The target was a carboxypeptidase regulatory-like domain-containing protein from Thermomonosporaceae, or possibly one domain of it.

Target sequence: MNEDELLVRLRAAFQALDPIPEDVLAAGRSAITWRRPDAALAELADDHNRPLPAGVRGVTTRLLTFAGTELSVEIEVTGTERSNRELTGRLVPACDAHVRVRHLTYAHDVLSTRTDKAGQFVLPRVPEGLVSLEFHLSDATSVVTSWVRL

Starting 72-residue minibinder: PSKEEMKEELLKILDKFIDEMPSATPKEKLIIIDKMIIRSEELVRIGAMSEKQLEKILEILEELREIAEKNN

Predicted structure:
């Protein structure tokens, strides 16, 4: 599809925005089955590669920081030679959360985990592409990251 | 400003970015696409766009990025 066709589709998509729908197309009206409308955003604040010591060979580690108003998410991304990434992250301050991966093109697999007592988590096989992480905290609040390319 | 006023301003900005795309250089297009992603995420945050709608928007923006990267 060429650029002009994509721009027409993009403009149409923005022009067709509805109010947040009453979820008549989904099974329930529970906020649990949807991304919470008021979930706090943690925006990508830093994205860089950790330098390796001189003469050391190994996988490059990419460091991501997502900053929200009350919570930051620090993530180490270790790439494999295949189309998968390992994410090792932590919440600052440490808190108990269920972690879910939202992936643009790999939407049918549930990729989730839970933070440990130190607020740390591991997602061992996240496909490359555009992803966002969703955190469901024990106090029923939610935090989502902006989208990032893995 | 009210959520409806914020929605209107974000949509005006996004419409302007779309207008700028055809005349932009490939490097400028990549910057414009990133700005559109940020504004689209803000629409979700204020409740003006659903996550399902955002996913459709991001798919289009990713195709635009691929074209711009190929032409860079």
């Amino acid at each position: 599809m060429n650029e002009d066709e994509l721009l027409v589709r993009l403009r149409a998509a923005f022009q067709a925005l509805d109010p947040i729908p009453e979820d008549v197309l989904a099974a329930g009206r529970s906020a649990i089955t949807w991304r919470r409308p008021d979930a706090a955003l943690a925006e990508l604040a830093d994205d860089h590669n950790r330098p390796l010591p001189a003469g050391v060979r190994g996988v490059t580690t990419r460091l991501l920081t997502f900053a929200g108003t009350e919570l930051s998410v620090e993530i180490e991304v270790t790439g494999t030679e295949r189309s998968n990434r390992e994410l090792t992250g932590r919440l600052v301050p440490a808190c108990d959360a269920h972690v879910r991966v939202r992936h643009l093109t790999y939407a049918h697999d549930v990729l989730s985990t839970r933070t440990d007592k130190a607020g740390q988590f591991v997602l061992p096989r996240v496909p490359e592409g555009l992803v966002s992480l969703e955190f469901h905290l024990s106090d029923a609040t939610s935090v989502v990251t902006s989208w990032v390319r893995l | 400003p009210s959520k409806e006023e914020m929605k209107e301003e974000l949509l005006k900005i996004l419409d302007k970015f779309i207008d700028e795309m055809p005349s932009a250089t490939p490097k400028e297009k990549l910057i414009i696409i990133d700005k559109m992603i940020i504004r689209s995420e803000e629409l979700v945050r204020i409740g003006a766009m659903s996550e399902k709608q955002l996913e459709k928007i991001l798919e289009i923006l990713e195709e635009l990025r691929e074209i711009a990267e190929k032409n860079n």

The site had two parts. A target helix offered a hydrophobic stripe of Leu6, Leu7, Leu10 and Phe14, bordered by Glu3 and Arg11. A patch of strands and loops offered Leu104, Leu130 and Trp147, along with positively charged Arg102 and Arg149. All three binder helices touched the stripe, and the second and third also reached the patch.

The structures and binding effects described here, however plausible, were computed rather than measured. Each mutant was made from, and compared with, the best design so far, called the parent.

Predicted affinity for the S40L mutant went down. Ser40, in binder helix 2, had only grazed target Phe14, whereas leucine packed against it. However, the binder shifted, and its Glu41 lost hold of target Ser146 and Trp147. The larger side chain may not have fitted the original arrangement, and it was discarded.

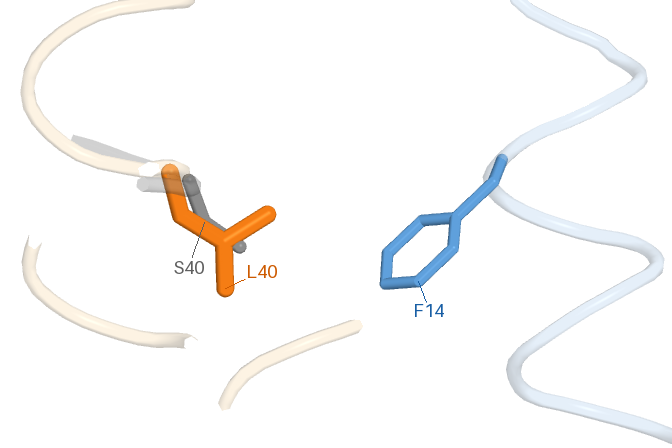
S40L near target Phe14, with the old binder laid onto the new pose, the old side chain gray, the new one orange and the target blue. Only one of the repeated predictions is pictured each time, with dashes for its possible hydrogen bonds; the text goes by what most predictions agree on, which may be fewer bonds.

Under R39K, modelled affinity held steady. Neither arginine nor lysine at this helix 2 position made lasting contact with the target, and the positive charge was conserved. A salt bridge appeared between binder Arg45 and target Glu43 without evident benefit, so the parent stayed.

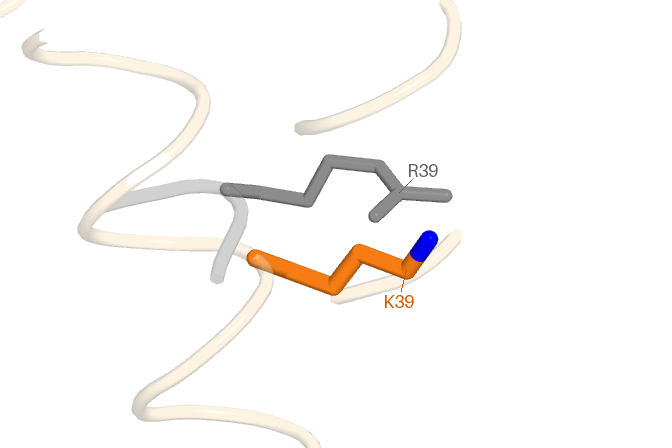
R39K, with no target residue close enough to draw.

M49I+I60F+E63F was predicted to reduce affinity severely. In the parent, loop residue Met49 lay against target Leu17. On helix 3, Ile60 met target Leu6, Arg9 and Leu10, and Glu63 also met Leu6. Two new aromatic rings might have crowded the target helix, but the mutant could not be placed reliably, and no single substitution could be blamed. All three were dropped.

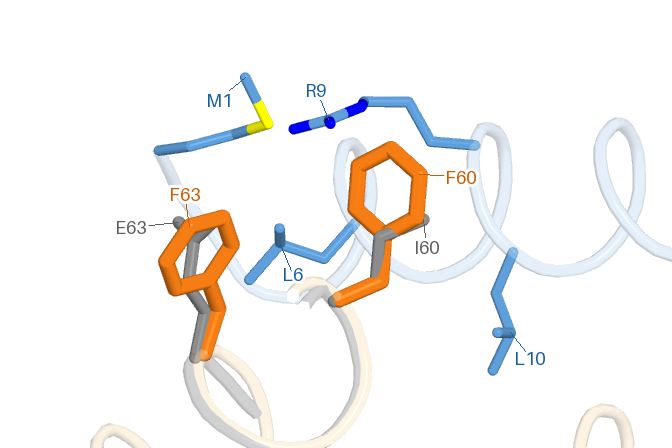
I60F+E63F laid onto the earlier design's pose, near target Met1, Leu6, Arg9 and Leu10.

The computed binding outcome for D19Q+M49I+E55M was a loss. Neutral Gln19 in helix 1 gave up aspartate's salt bridge to target Arg11, and Ile49 lost the loop's contact with target Leu17. Met55 in helix 3 gained packing against target Leu104 and Trp147, while binder Ile57 came away from target Leu10 and Ala13. The lost interactions seemingly outweighed the new ones, and the parent was retained.

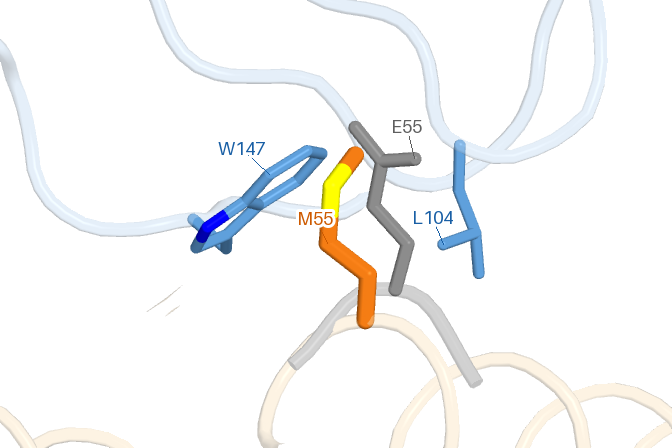
E55M beside target Leu104 and Trp147.

The K29S+E41A+R45K mutant was predicted to bind less tightly than the parent. All three substitutions lay in helix 2. Ser29 lost lysine's salt bridge to target Glu3. Ala41 touched target Leu104 instead of Ser146 and Trp147, giving up a hydrogen bond to the Trp147 backbone. Arg45 had only brushed the target, and Lys45 made no lasting contact. The binder also shifted, separating its Glu62 from target Arg149. Losing several polar anchors plausibly hurt, and the set was dropped.

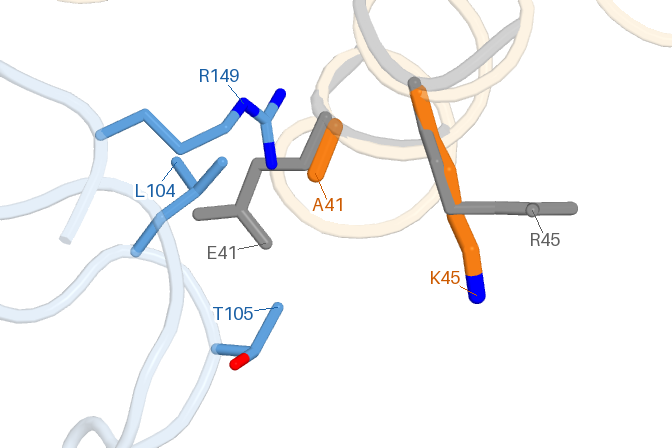
E41A+R45K near target Leu104, Thr105 and Arg149, with the old binder laid onto the new pose.

With Q53S, the binder was expected to grip the target about as well as before. Gln53 in helix 3 had skimmed target Leu17 and Asp18, which the shorter serine did not. The pose shifted, trading binder Glu41's contacts for new ones from binder Pro1, Met6 and Leu10 to target Leu130, Trp147 and Leu104. These may have balanced out, and the parent stayed.

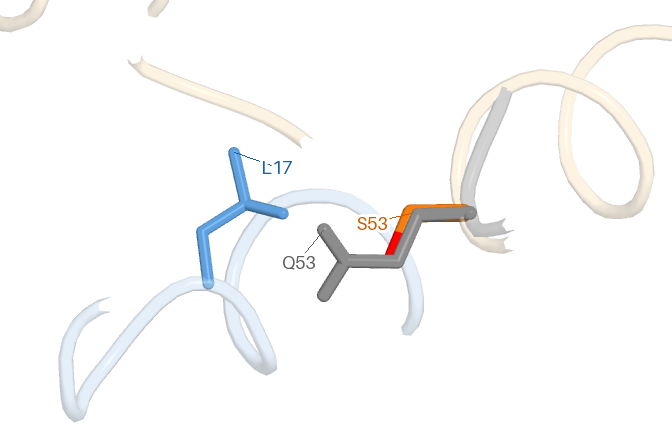
Q53S near target Leu17, with the old binder laid onto the new pose.

Predicted affinity for the Q53N mutant stayed about the same. Asparagine kept a faint contact with target Leu17, and the binder shifted with the same exchange of contacts as for serine. Position 53 therefore seemed tolerant of smaller polar residues. The substitution was not kept.

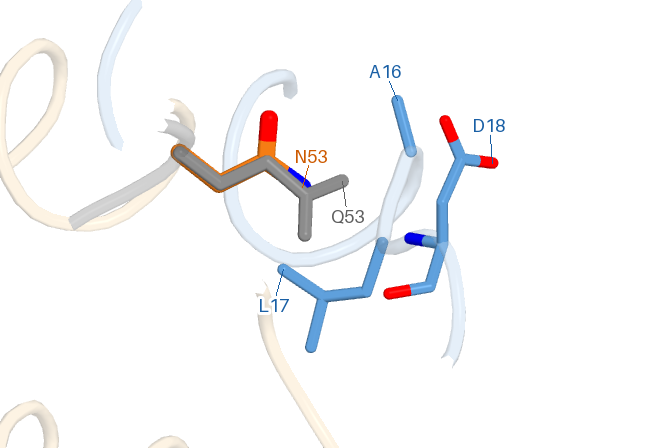
Q53N near target Ala16, Leu17 and Asp18, with the old binder laid onto the new pose.

Under D15Q+L54V+I60M, computed affinity went down. Gln15 in binder helix 1 lost aspartate's salt bridge to target Arg11. In helix 3, Val54 lost leucine's light touch on target Trp147, while Met60 kept isoleucine's partners. The binder shifted, breaking its Glu41 hydrogen bond to target Trp147. The missing salt bridge was a plausible contributor, though it was not tested alone, and the parent remained.

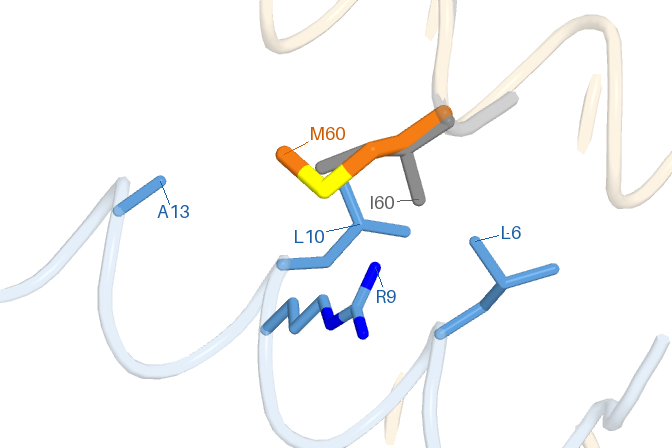
I60M among target Leu6, Arg9, Leu10 and Ala13, with the old binder laid onto the new pose.

E41N was predicted to enhance affinity. Like glutamate, asparagine at this helix 2 position rested against target Ser146 and Trp147 and hydrogen-bonded to the Trp147 backbone. Elsewhere, binder Arg45 paired with target Glu43, and binder Leu58 reached target Leu130. That salt bridge had also appeared with R39K to no advantage, so perhaps the shorter, neutral amide simply suited the backbone contact better. This mutant became the parent.

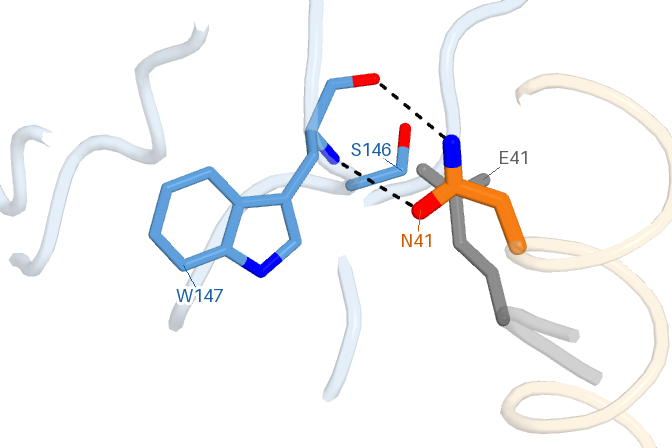
E41N beside target Ser146 and Trp147.

The modelled binding outcome for M49Y was a loss. In the current parent, loop residue Met49 touched target Phe14 and Leu17, but tyrosine kept only Leu17. Binder Leu11 and Leu43 also came off Phe14, suggesting that the bulky ring disturbed the surrounding hydrophobic cluster. A new salt bridge from binder Lys7 to target Asp18 did not rescue the mutant, which was discarded.

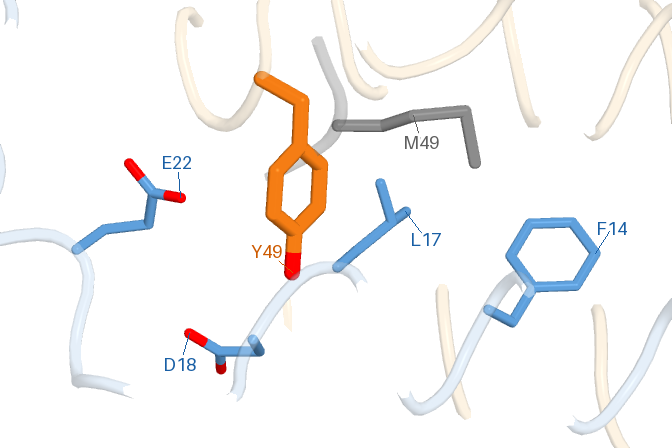
M49Y near target Phe14, Leu17, Asp18 and Glu22.

The R65E mutant was predicted to bind less tightly than the parent. Arg65 in helix 3 had lain against target Arg149 despite their like charges, and glutamate turned that contact into a salt bridge. This looked favorable, so the contacts did not explain the result. Arg65 was retained.

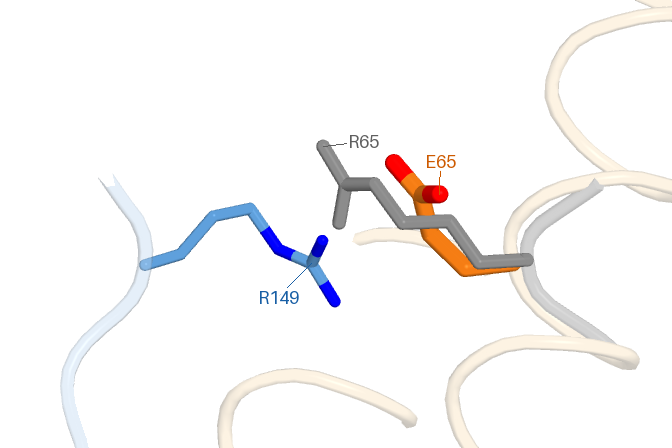
R65E beside target Arg149.

With I67K, the binder's predicted grip was about the same. Ile67, late in helix 3, had touched target Asn2. Lysine kept that contact, reached target Leu6 and hydrogen-bonded to the backbone of target Met1. Bonds to a chain end, which is often mobile, may be worth little. The parent stayed.

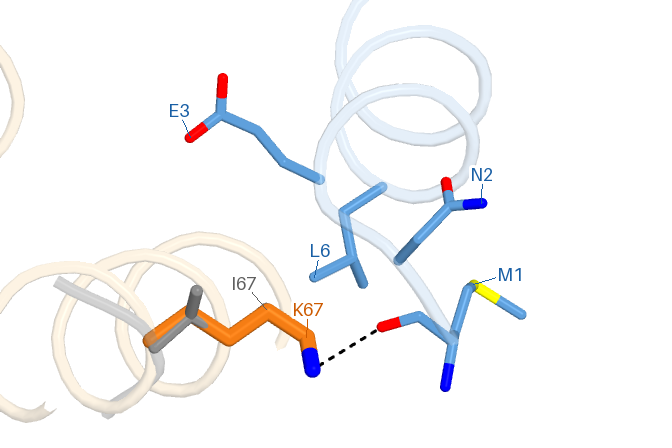
I67K near target Met1, Asn2, Glu3 and Leu6.

Predicted affinity for the L14P mutant fell. Both leucine and proline contacted target Phe14, but proline lacks the backbone NH that a helix uses for hydrogen bonding and probably distorted helix 1. The binder shifted, its Ile18 leaving target Phe14 and its Asn41 leaving target Ser146. Leucine was kept.

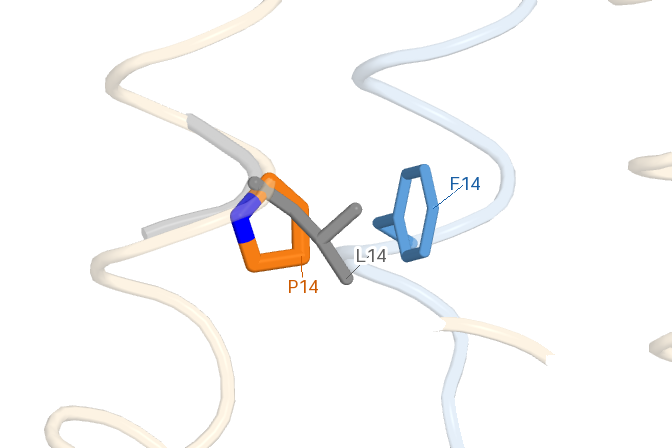
L14P beside target Phe14, with the old binder laid onto the new pose.

Under M49N, computed affinity held steady. Like tyrosine, asparagine in this loop kept target Leu17 and lost target Phe14, but it left binder Leu11 and Leu43 on Phe14. Methionine's own contact with the ring thus seemed less important than leaving its neighbors undisturbed. The parent was unchanged.

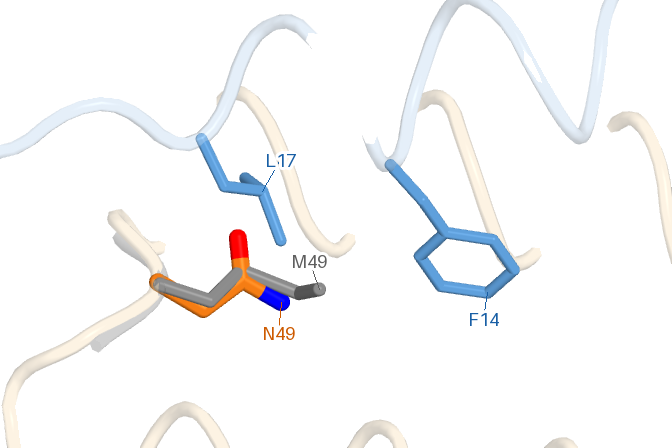
M49N near target Phe14 and Leu17.

E59K was predicted to improve affinity over the parent. Glutamate and lysine at this helix 3 position both leaned on target Leu104, so the contacts offered no explanation. Lysine's longer hydrocarbon stem may have suited the leucine better. The substitution was carried forward.

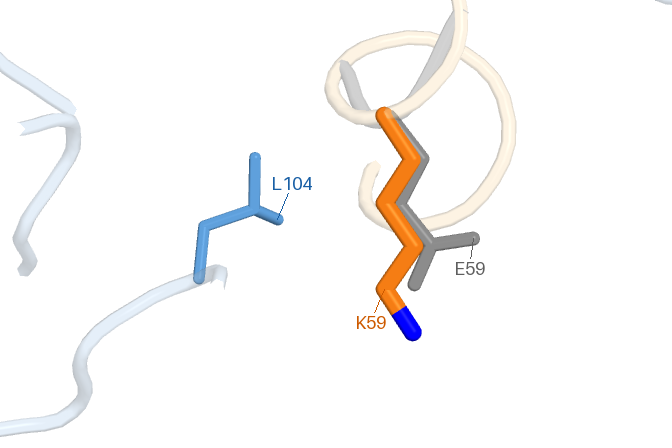
E59K beside target Leu104.

The computed binding outcome for I37V+K56A+E63Q was a gain. Val37 in helix 2 kept isoleucine's contact with target Leu130. In helix 3, position 56 had no lasting target contact before or after, and Gln63 touched target Leu6 as glutamate had. Binder Asp34 gained a salt bridge to target Arg149, which may have helped, as might removing a charge beside Leu6. No substitution could be credited alone, and all three entered the parent.

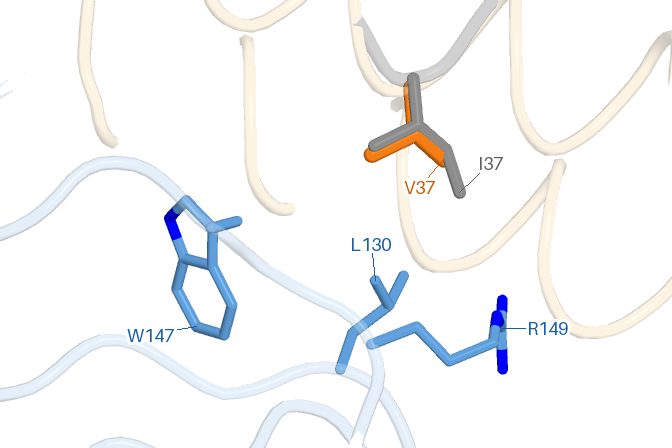
I37V near target Leu130, Trp147 and Arg149.

The E55A mutant was expected to bind less tightly than the parent. Glu55 in helix 3 had rested against target Trp147, whereas alanine only grazed target Leu104. A methyl group was probably too short to cover the tryptophan, and glutamate stayed.

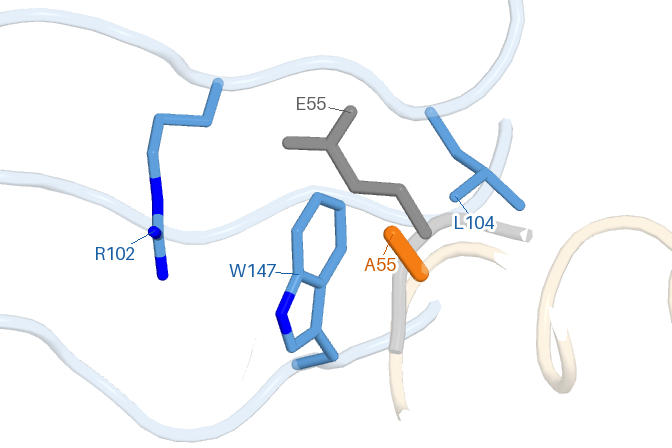
E55A near target Arg102, Leu104 and Trp147.

With E51F, the binder was predicted to grip the target better. Glu51, early in helix 3, had formed a salt bridge with target Arg102, and phenylalanine instead packed against target Val144. Covering this hydrophobic strand residue apparently repaid the lost charge pair. This mutant became the parent.

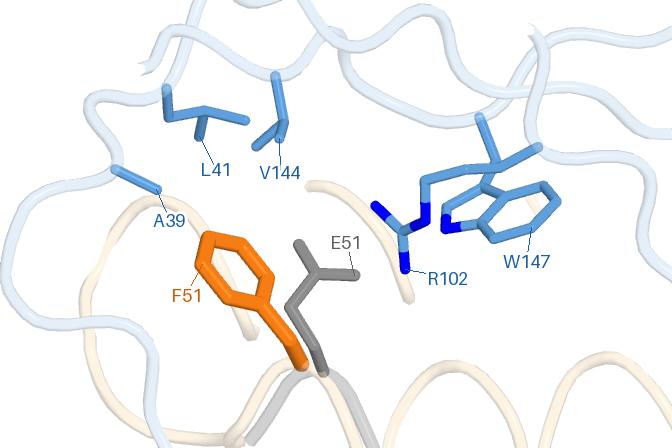
E51F among target Ala39, Leu41, Arg102, Val144 and Trp147.

The best design overall carried I37V+E41N+E51F+K56A+E59K+E63Q. It was predicted to bind far better than the starting design, with a confidently modelled interface.

Final sequence: PSKEEMKEELLKILDKFIDEMPSATPKEKLIIIDKMVIRSNELVRIGAMSFKQLEAILKILEQLREIAEKNN

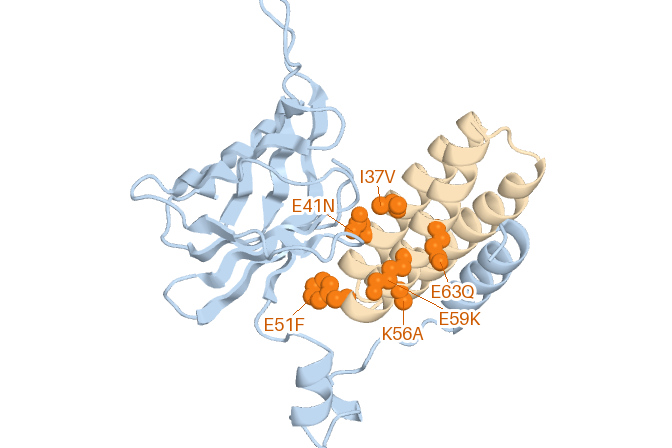
The final complex, with the target pale blue, the binder pale orange and the side chains that differ from the start as orange spheres.

Along the target helix, the predictions favored a hydrophobic binder face. Binder Leu11, Leu14, Ile18, Leu43 and Ile57 surrounded target Phe14, while binder Met21, Met36, Ile60, Leu61 and Leu64 covered the target's leucine stripe. At its edges, binder Asp15 and Asp19 paired with target Arg11, and binder Lys29 with target Glu3. Every mutant that replaced one of these three fared worse, though each carried other substitutions too.

At the strand and loop patch, the predictions favored a short neutral amide at binder position 41, an aromatic ring at 51, lysine at 59, and glutamate over alanine at 55, where it finally met both target Trp147 and Arg102. Binder Val37, Ala56 and Gln63 were favored as a group, while positions 39, 53 and 67 tolerated the substitutions tried. The predictions argued against proline at binder position 14, leucine at 40, tyrosine at 49, glutamate at 65, and the combination of Ile49 with phenylalanines at 60 and 63.